# Designing a minibinder for an AsnC/Lrp ligand binding domain

An exposed β-strand edge poses two chemical problems at once: its backbone offers hydrogen bonds that demand precise alignment, while the greasy side chains beside it form an uneven surface to cover. Here that edge belongs to a transcription regulator AsnC/Lrp ligand binding domain-containing protein from a marine sediment metagenome.

Target sequence: MEKVYVLLKVEVGSEREVLNALDEIPDIKESYQIHGIYDIIIRVEAETLQEFKDVVYKRIKNIDKIRSTLTMICLKEGDVQVGV

Starting design, a 66-residue minibinder: MTLEDAQTILDLLEEAKKNAKRPGEASKSLKKVGKILKKYDPDLYELEVFFDDPDIKIYYRVELKN

Backbone model:
Amino acid sequence: MEKVYVLLKVEVGSEREVLNALDEIPDIKESYQIHGIYDIIIRVEAETLQEFKDVVYKRIKNIDKIRSTLTMICLKEGDVQVGV
Amino acid sequence: MTLEDAQTILDLLEEAKKNAKRPGEASKSLKKVGKILKKYDPDLYELEVFFDDPDIKIYYRVELKN
């Protein structure tokens, strides 16, 4: 299970609209409105990094009012399989 | 995660973004982010950070384990 945090900059005044849209994405486990250069931080859980990039992130980017993102991928020591 | 930690993480990420052309300084801020995240994910070993801004796309990898 891959854990990813995404920070979102959205159009002014659209924070609730974007949060409502994010609620429709089941892989998003938590979302918080914050104050600063980004407006929202979300925690995502996906089976693989590939699924995150190909499915989950695309669904997030399809939300019209999002202007930019910052992605933090959390990796564990066992992510690299020895002998493969 | 607590809202206080999320806000602290944002402040540190803002600092890292300001130092995007100074990788050593950006890494210091990102290591502090990683320490906060380890409270919620103790197995966190390495943090990949990707800034997807219209003008700047920057990638960092920060190791957190000894």
């Amino acid at each position: 299970m891959e854990k990813v945090y995404v920070l979102l900059k959205v159009e002014v005044g659209s924070e609730r609209e974007v949060l409502n849209a994010l609620d429709e994405i089941p892989d998003i486990k938590e979302s918080y409105q914050i104050h600063g250069i980004y407006d929202i931080i979300i925690r995502v859980e996906a089976e693989t990094l590939q699924e995150f990039k190909d499915v989950v992130y695309k669904r997030i980017k399809n939300i019209d009012k999002i202007r930019s993102t910052l992605t933090m991928i959390c990796l564990k020591e066992g992510d690299v399989q020895v002998g493969v | 995660m607590t809202l206080e930690d999320a806000q602290t993480i944002l402040d540190l990420l803002e600092e890292a973004k300001k130092n995007a052309k100074r990788p050593g300084e950006a890494s210091k801020s990102l290591k502090k982010v990683g320490k906060i995240l380890k409270k919620y994910d103790p197995d966190l070993y390495e943090l990949e950070v990707f800034f997807d801004d219209p003008d700047i796309k920057i990638y960092y990898r920060v190791e957190l384990k000894n």

All structures and changes in binding described here are computed predictions, not laboratory measurements.

The binder's first strand pairs with the target's edge strand from Thr69 to Leu75. Its first helix lies against the target loop from Ile34 to Tyr38, and its second helix meets the target's sheet. Each variant is made from the baseline, the best design so far, and compared with it. Mutations are always in the binder.

## The two helices and the paired strand

The first variant changes leucine 10 to phenylalanine and proline 54 to tyrosine. Leu10, in the first helix, rests against target Ile34, Gly36 and Tyr38, while the loop residue Pro54 grazes target Arg67 and Ser68. The calculation strongly disfavors the pair. Phe10 touches more of the target loop, and Tyr54 finds no lasting contact. The ring at position 10 may crowd the helix, though either mutation could be responsible.

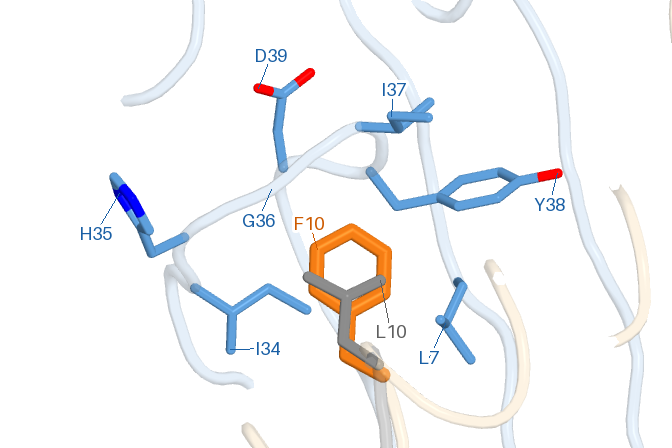
Leucine 10 to phenylalanine beside target Leu7 and Ile34 through Asp39, with the old side chain gray, the new one orange and target residues blue. Each close-up shows one of several predicted models, with close polar atoms joined by dashes; the text counts only contacts that most of the models share.

On the strand, tyrosine 45 to lysine comes with aspartate 52 to glutamate. Tyr45 pairs with the backbone of target Leu75 and lies against Lys76 and Glu77. Asp52 pairs with target Thr69, hydrogen-bonds to Tyr57 and forms a salt bridge with Lys61. The calculation is essentially indifferent, so the baseline stays. All these contacts survive, probably because backbone pairing tolerates different side chains and glutamate keeps the negative charge.

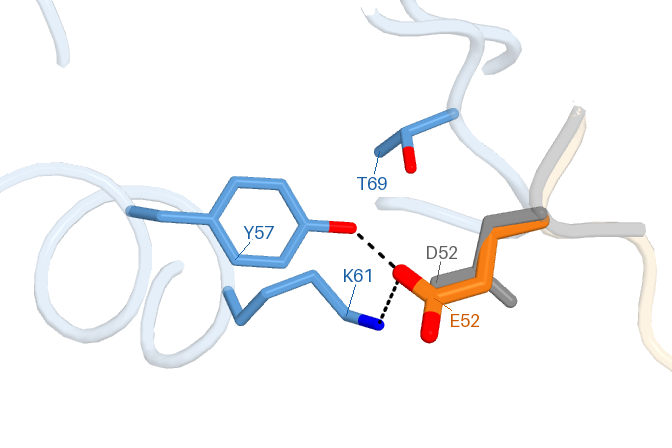
Aspartate 52 to glutamate, with target Tyr57, Lys61 and Thr69.

Next come leucine 37 to methionine and aspartate 53 to serine. Leu37, in the second helix, leans on target Tyr5, while Asp53, at the strand's end, brushes target Ser68 and Thr69. This variant is strongly disfavored. Ser53 stays marginal and Met37 adds target Met72, but binder Val33 loses that same residue, and binder Met1 loses its backbone hydrogen bonds to target Glu30 and Tyr32. The longer methionine may disturb the surrounding packing.

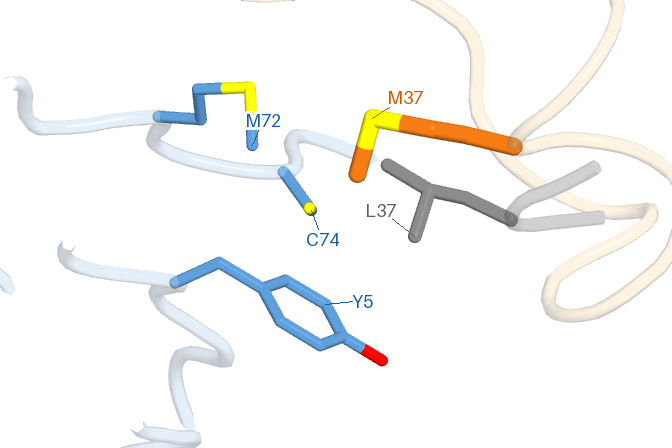
Leucine 37 to methionine, with target Tyr5, Met72 and Cys74.

Leucine 10 to tyrosine and aspartate 52 to glutamine alter both the helix's contact with the target loop and the charge facing target Lys61. The calculation disfavors them heavily. The binder can no longer be placed reliably, leaving no contacts to interpret. Added bulk and a lost salt bridge are both plausible causes.

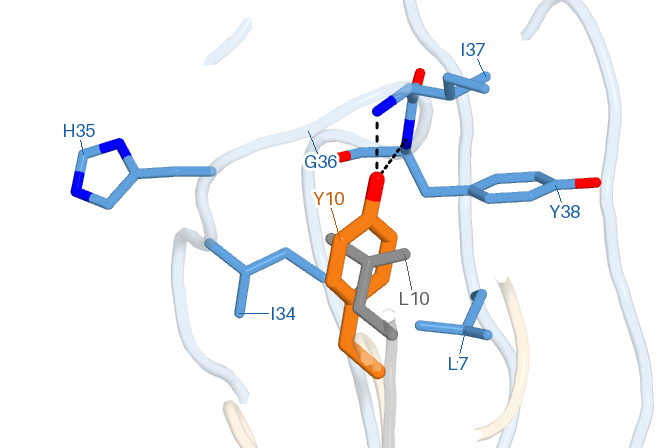
Leucine 10 to tyrosine, with target Leu7 and Ile34 through Tyr38.

Leucine 47 to glutamine replaces a strand side chain that sits against target Met72 and Cys74. On its own, it is strongly disfavored. Gln47 only skims target Met72 and Ile73, suggesting that a polar amide cannot replace leucine's hydrophobic packing on this sulfur-containing patch.

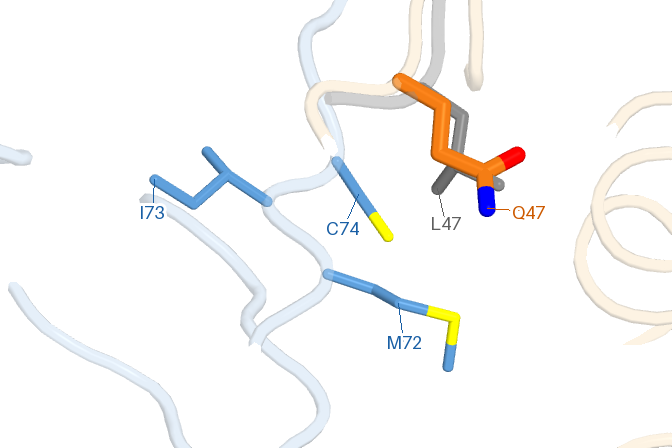
Leucine 47 to glutamine, with target Met72, Ile73 and Cys74.

Another variant combines leucine 10 to alanine, facing target Ile34, Gly36 and Tyr38, with glutamate 46 to tyrosine, where the strand makes only a backbone hydrogen bond to target Leu75. The calculation favors it, and both mutations enter the baseline. Tyr46 keeps that bond and adds packing against target Leu75 and Val80. Ala10 hardly touches the target, yet binder Ala6 now meets target Tyr32, and binder Glu14 reaches target Gly36 and hydrogen-bonds to the backbone of Ile37. A smaller residue may let the helix settle, although the credit cannot be divided between the two mutations.

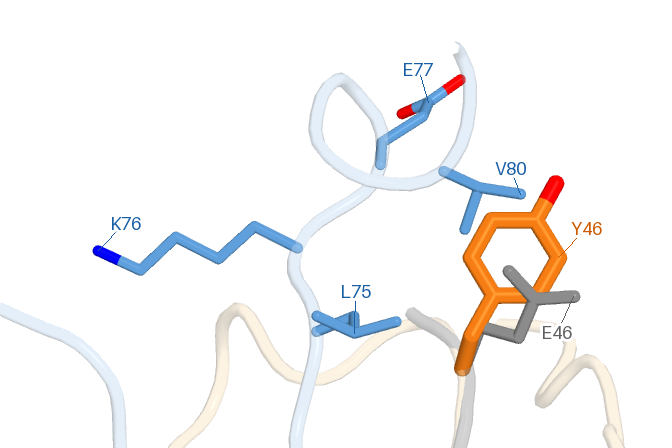
Glutamate 46 to tyrosine, with target Leu75, Lys76, Glu77 and Val80.

Tyrosine 46 to valine and phenylalanine 50 to glutamate replace two strand rings, the first lying on target Leu75 and Val80, the second on Thr71 and Ile73. The pair is disfavored. Backbone pairing persists, but Val46 no longer reaches target Val80 and Glu50 loses the ring's packing. Reduced nonpolar coverage is the likely cost.

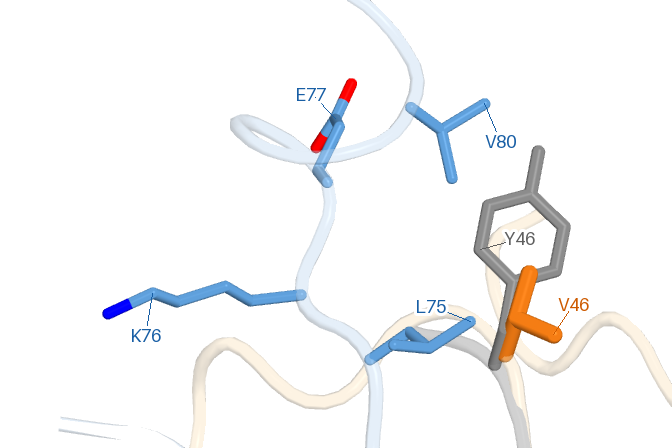
Tyrosine 46 to valine, with target Leu75, Lys76, Glu77 and Val80.

## The face and edge of the target's sheet

Leucine 37 to phenylalanine changes a residue that now touches both target Tyr5 and Met72. The calculation disfavors it by a wide margin. Phe37 keeps both partners, but binder Met1 loses its packing on target Tyr32, and binder Glu14 loses contacts with target Gly36 and Tyr38. The ring may shift the binder enough to loosen distant contacts.

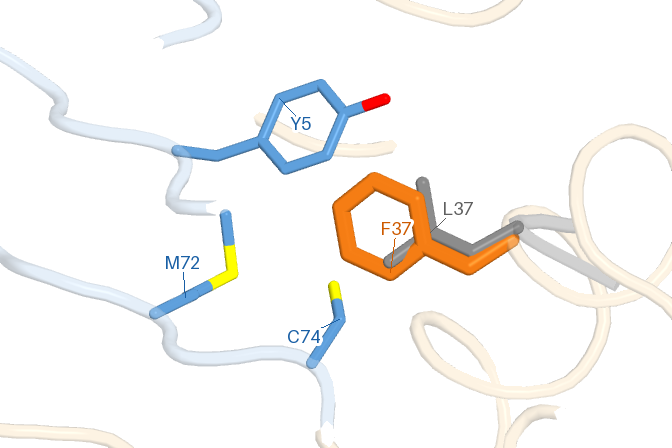
Leucine 37 to phenylalanine, with target Tyr5, Met72 and Cys74.

In the first helix, leucine 13 to glycine removes a side chain that meets target Leu7, Leu70 and Met72. This mutation is favored and carried forward. Gly13 makes little contact, and binder Glu14 gives up some of its hold on the loop, but binder Ile9 gains target Ile41 and binder Asp53 gains target Ser68. Glycine usually destabilizes helices, so the result is surprising. Removing bulk perhaps lets the binder seat better overall.

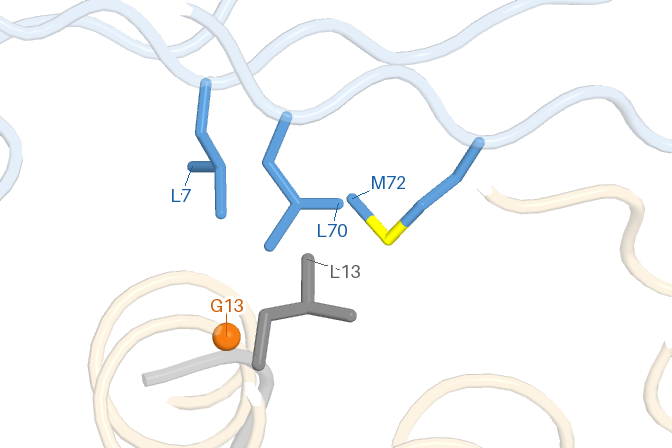
Leucine 13 to glycine, with target Leu7, Leu70 and Met72.

Glutamate 14 to valine is paired with valine 49 to leucine. Glu14 touches target Ile37 and hydrogen-bonds to its backbone, while Val49, on the strand, sits against target Leu70 and Met72. The calculation disfavors this variant. Leu49 keeps the same partners, whereas Val14 contacts target Ile37 and Tyr38 without the hydrogen bond. That missing bond is a reasonable suspect, though extra bulk at position 49 may contribute.

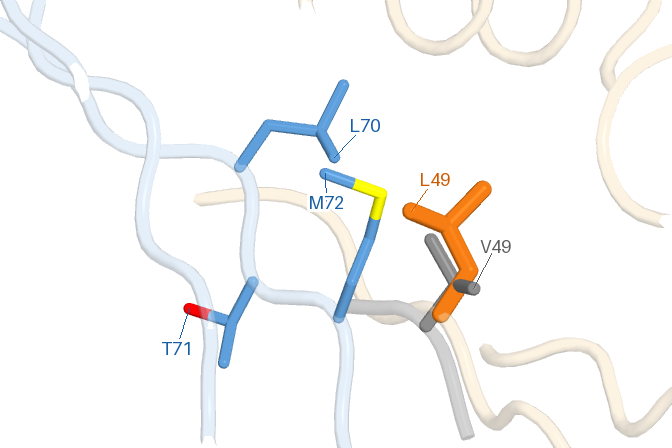
Valine 49 to leucine, with target Leu70, Thr71 and Met72.

Tyrosine 45 to aspartate revisits the strand residue beside target Lys76 and Glu77. The result is about neutral, and the baseline keeps tyrosine. Asp45 preserves the pairing with target Leu75 and adds a hydrogen bond to the backbone of Glu77, but sits near that residue's negative charge. These effects may cancel, or the side chain may simply matter little here.

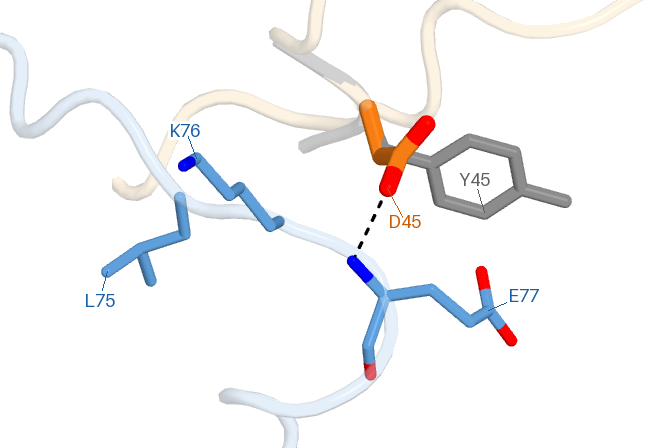
Tyrosine 45 to aspartate, with target Leu75, Lys76 and Glu77.

Valine 49 to lysine changes the strand's contact with target Leu70 and Met72. It is sharply disfavored by the calculation. Of those two target residues, Lys49 retains only Leu70. Despite new contacts elsewhere, placing a charge against this hydrophobic patch probably costs too much in lost hydration.

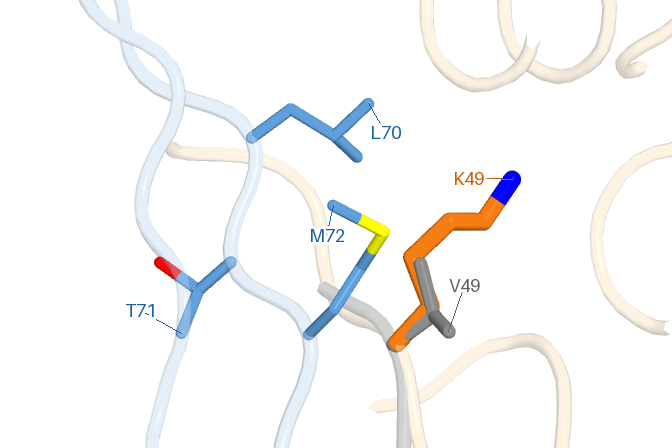
Valine 49 to lysine, with target Leu70, Thr71 and Met72.

## The first helix and the target loop

Glutamine 7 to threonine alters a residue that lies against target Ile34 and His35 and hydrogen-bonds to the latter's backbone. The calculation disfavors it. Thr7 only grazes the loop, and binder Met1 and Ala6 lose their packing on target Tyr32. Threonine is polar but apparently too short to make the same bond.

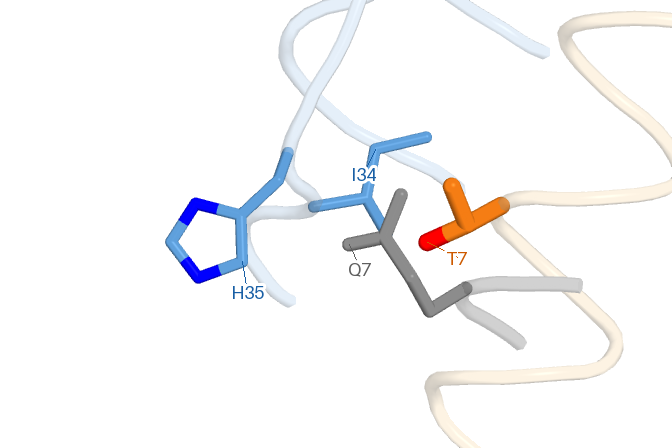
Glutamine 7 to threonine, with target Ile34 and His35.

Alanine 10 to leucine restores the starting residue where alanine now touches target Ile34. The reversal is strongly disfavored. Leu10 reaches target Leu7, Ile34, Tyr38 and Ile41, but far away binder Asp52 loses its salt bridge to target Lys61. This single mutation shows that alanine matters in the current baseline, probably because a larger residue pushes the binder out of position.

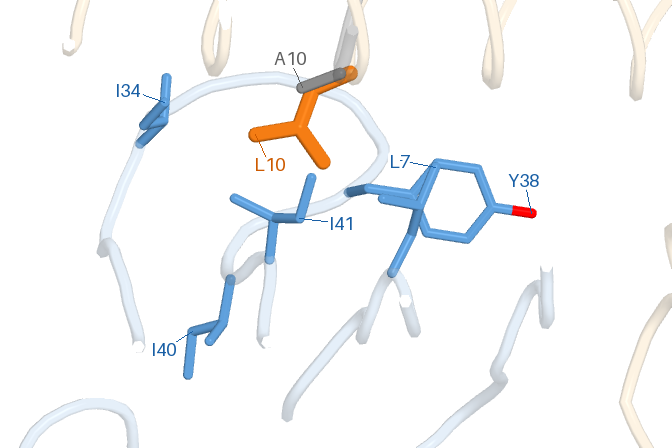
Alanine 10 to leucine, with target Leu7, Ile34, Tyr38 and Ile41.

In the same helix, glutamate 4 to lysine accompanies lysine 17 to tyrosine. Glu4 has no stable target contact, and Lys17 lies against target Ile37 and Tyr38. The calculation favors the pair, and both join the baseline. Lys4 also stays clear of the target, while Tyr17 rests on target Tyr38. Contact between the aromatic rings may help, as may the altered charges, but the contacts do not settle the cause.

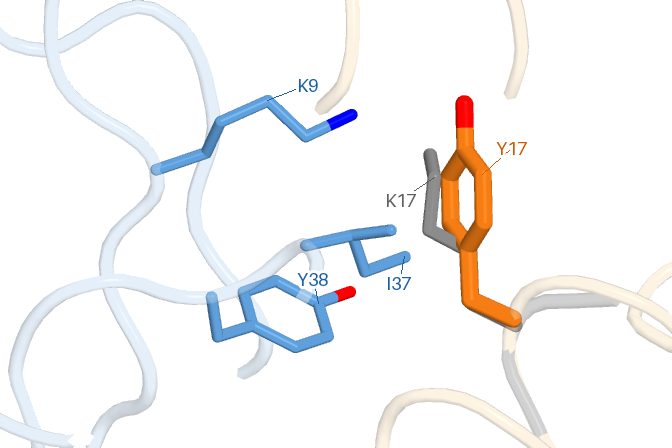
Lysine 17 to tyrosine, with target Lys9, Ile37 and Tyr38.

## The strand's ends and the helix contacts

Tyrosine 46 to alanine comes with proline 54 to glycine. In this baseline Tyr46 pairs with and leans on target Leu75, and Pro54 skims target Arg67 and Ser68. The variant is disfavored. Ala46 keeps both interactions with target Leu75, Gly54 makes no steady contact, and binder Asp53 loses a hydrogen bond to target Ser68. A smaller packing surface or a more flexible loop could explain the result.

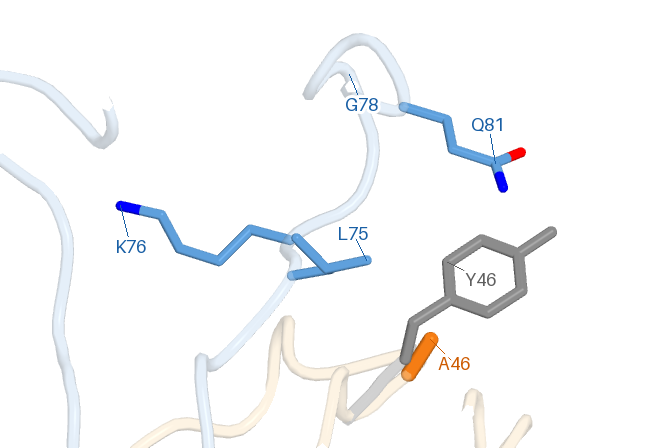
Tyrosine 46 to alanine, with target Leu75, Lys76, Gly78 and Gln81.

Glutamate 14 to isoleucine changes, this time alone, the helix residue bonded to the backbone of target Ile37. The calculation strongly disfavors it. Ile14 touches target Gly36, Ile37 and Tyr38, but its side chain cannot hydrogen-bond. Together with the earlier valine variant, this suggests that the loop's backbone needs a polar partner more than additional hydrophobic cover.

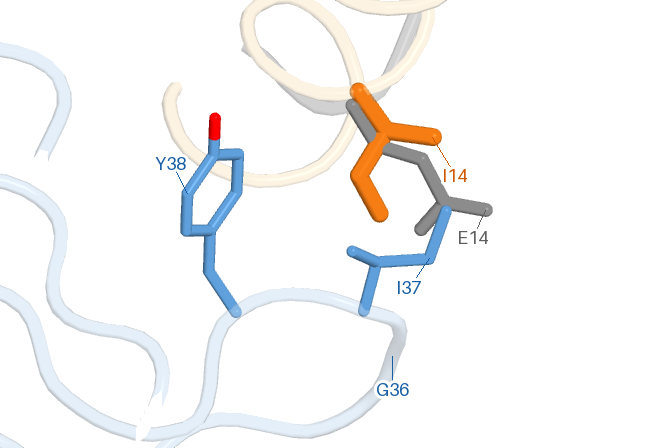
Glutamate 14 to isoleucine, with target Gly36, Ile37 and Tyr38.

Glutamine 7 to leucine and leucine 37 to tyrosine involve both helices, where Gln7 bonds to the backbone of target His35 and Leu37 meets target Tyr5. The combination is heavily disfavored. Leu7 loses the bond and scarcely reaches target Ile34. Tyr37 hydrogen-bonds to the backbones of target Tyr5 and Met72 and touches Cys74, yet binder Met1 loses its bonds to target Glu30 and Tyr32. Both mutations may contribute, since single mutations at each position are also disfavored.

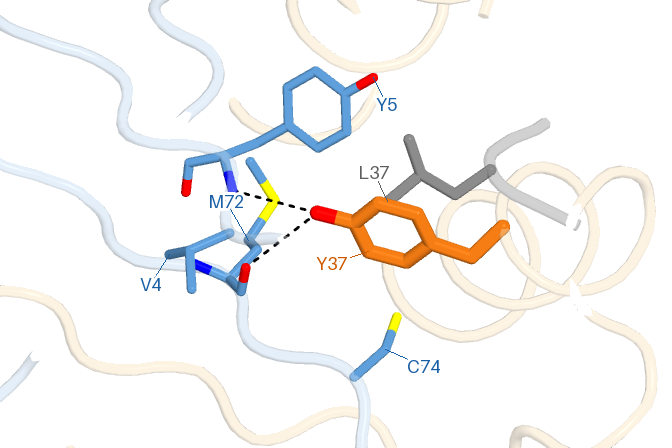
Leucine 37 to tyrosine, with target Val4, Tyr5, Met72 and Cys74.

## The whole interface

The best design carries glutamate 4 to lysine, leucine 10 to alanine, leucine 13 to glycine, lysine 17 to tyrosine and glutamate 46 to tyrosine. The calculation strongly favors it over the start, and its interface is predicted with confidence.

Final design: MTLKDAQTIADLGEEAYKNAKRPGEASKSLKKVGKILKKYDPDLYYLEVFFDDPDIKIYYRVELKN

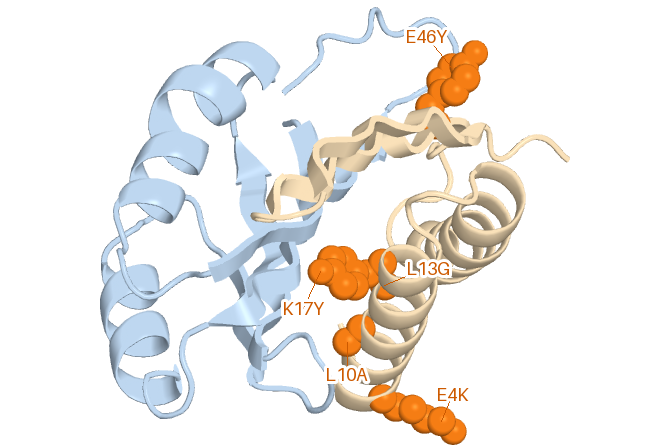
The final complex, with the target pale blue, the binder pale orange and side chains that differ from the start as orange spheres.

The predictions favor a binder strand, positions 45 to 52, that pairs with the target's edge and covers the neighboring side chains. Binder Leu47 and Val49 supply hydrophobic packing, and glutamine at 47 or lysine at 49 is costly. Rings at 46 and 50 and an acid at 52, facing target Lys61, appear useful, although that evidence comes from paired mutations. Position 45 tolerates either charge.

On the binder's first helix, the predictions favor small residues at 10 and 13, with Gln7 and Glu14 as long polar side chains that reach the target loop's backbone. Tyrosine at 17 is favored in company with lysine at 4. On the second helix, leucine at 37 fares better than any variant with a longer or aromatic replacement. The changes to avoid are added bulk at 10 or 37 and short or nonpolar side chains at 7 and 14. Against this target, a side chain that touches more can still weaken predicted binding, so each mutation should be judged by what happens across the whole interface.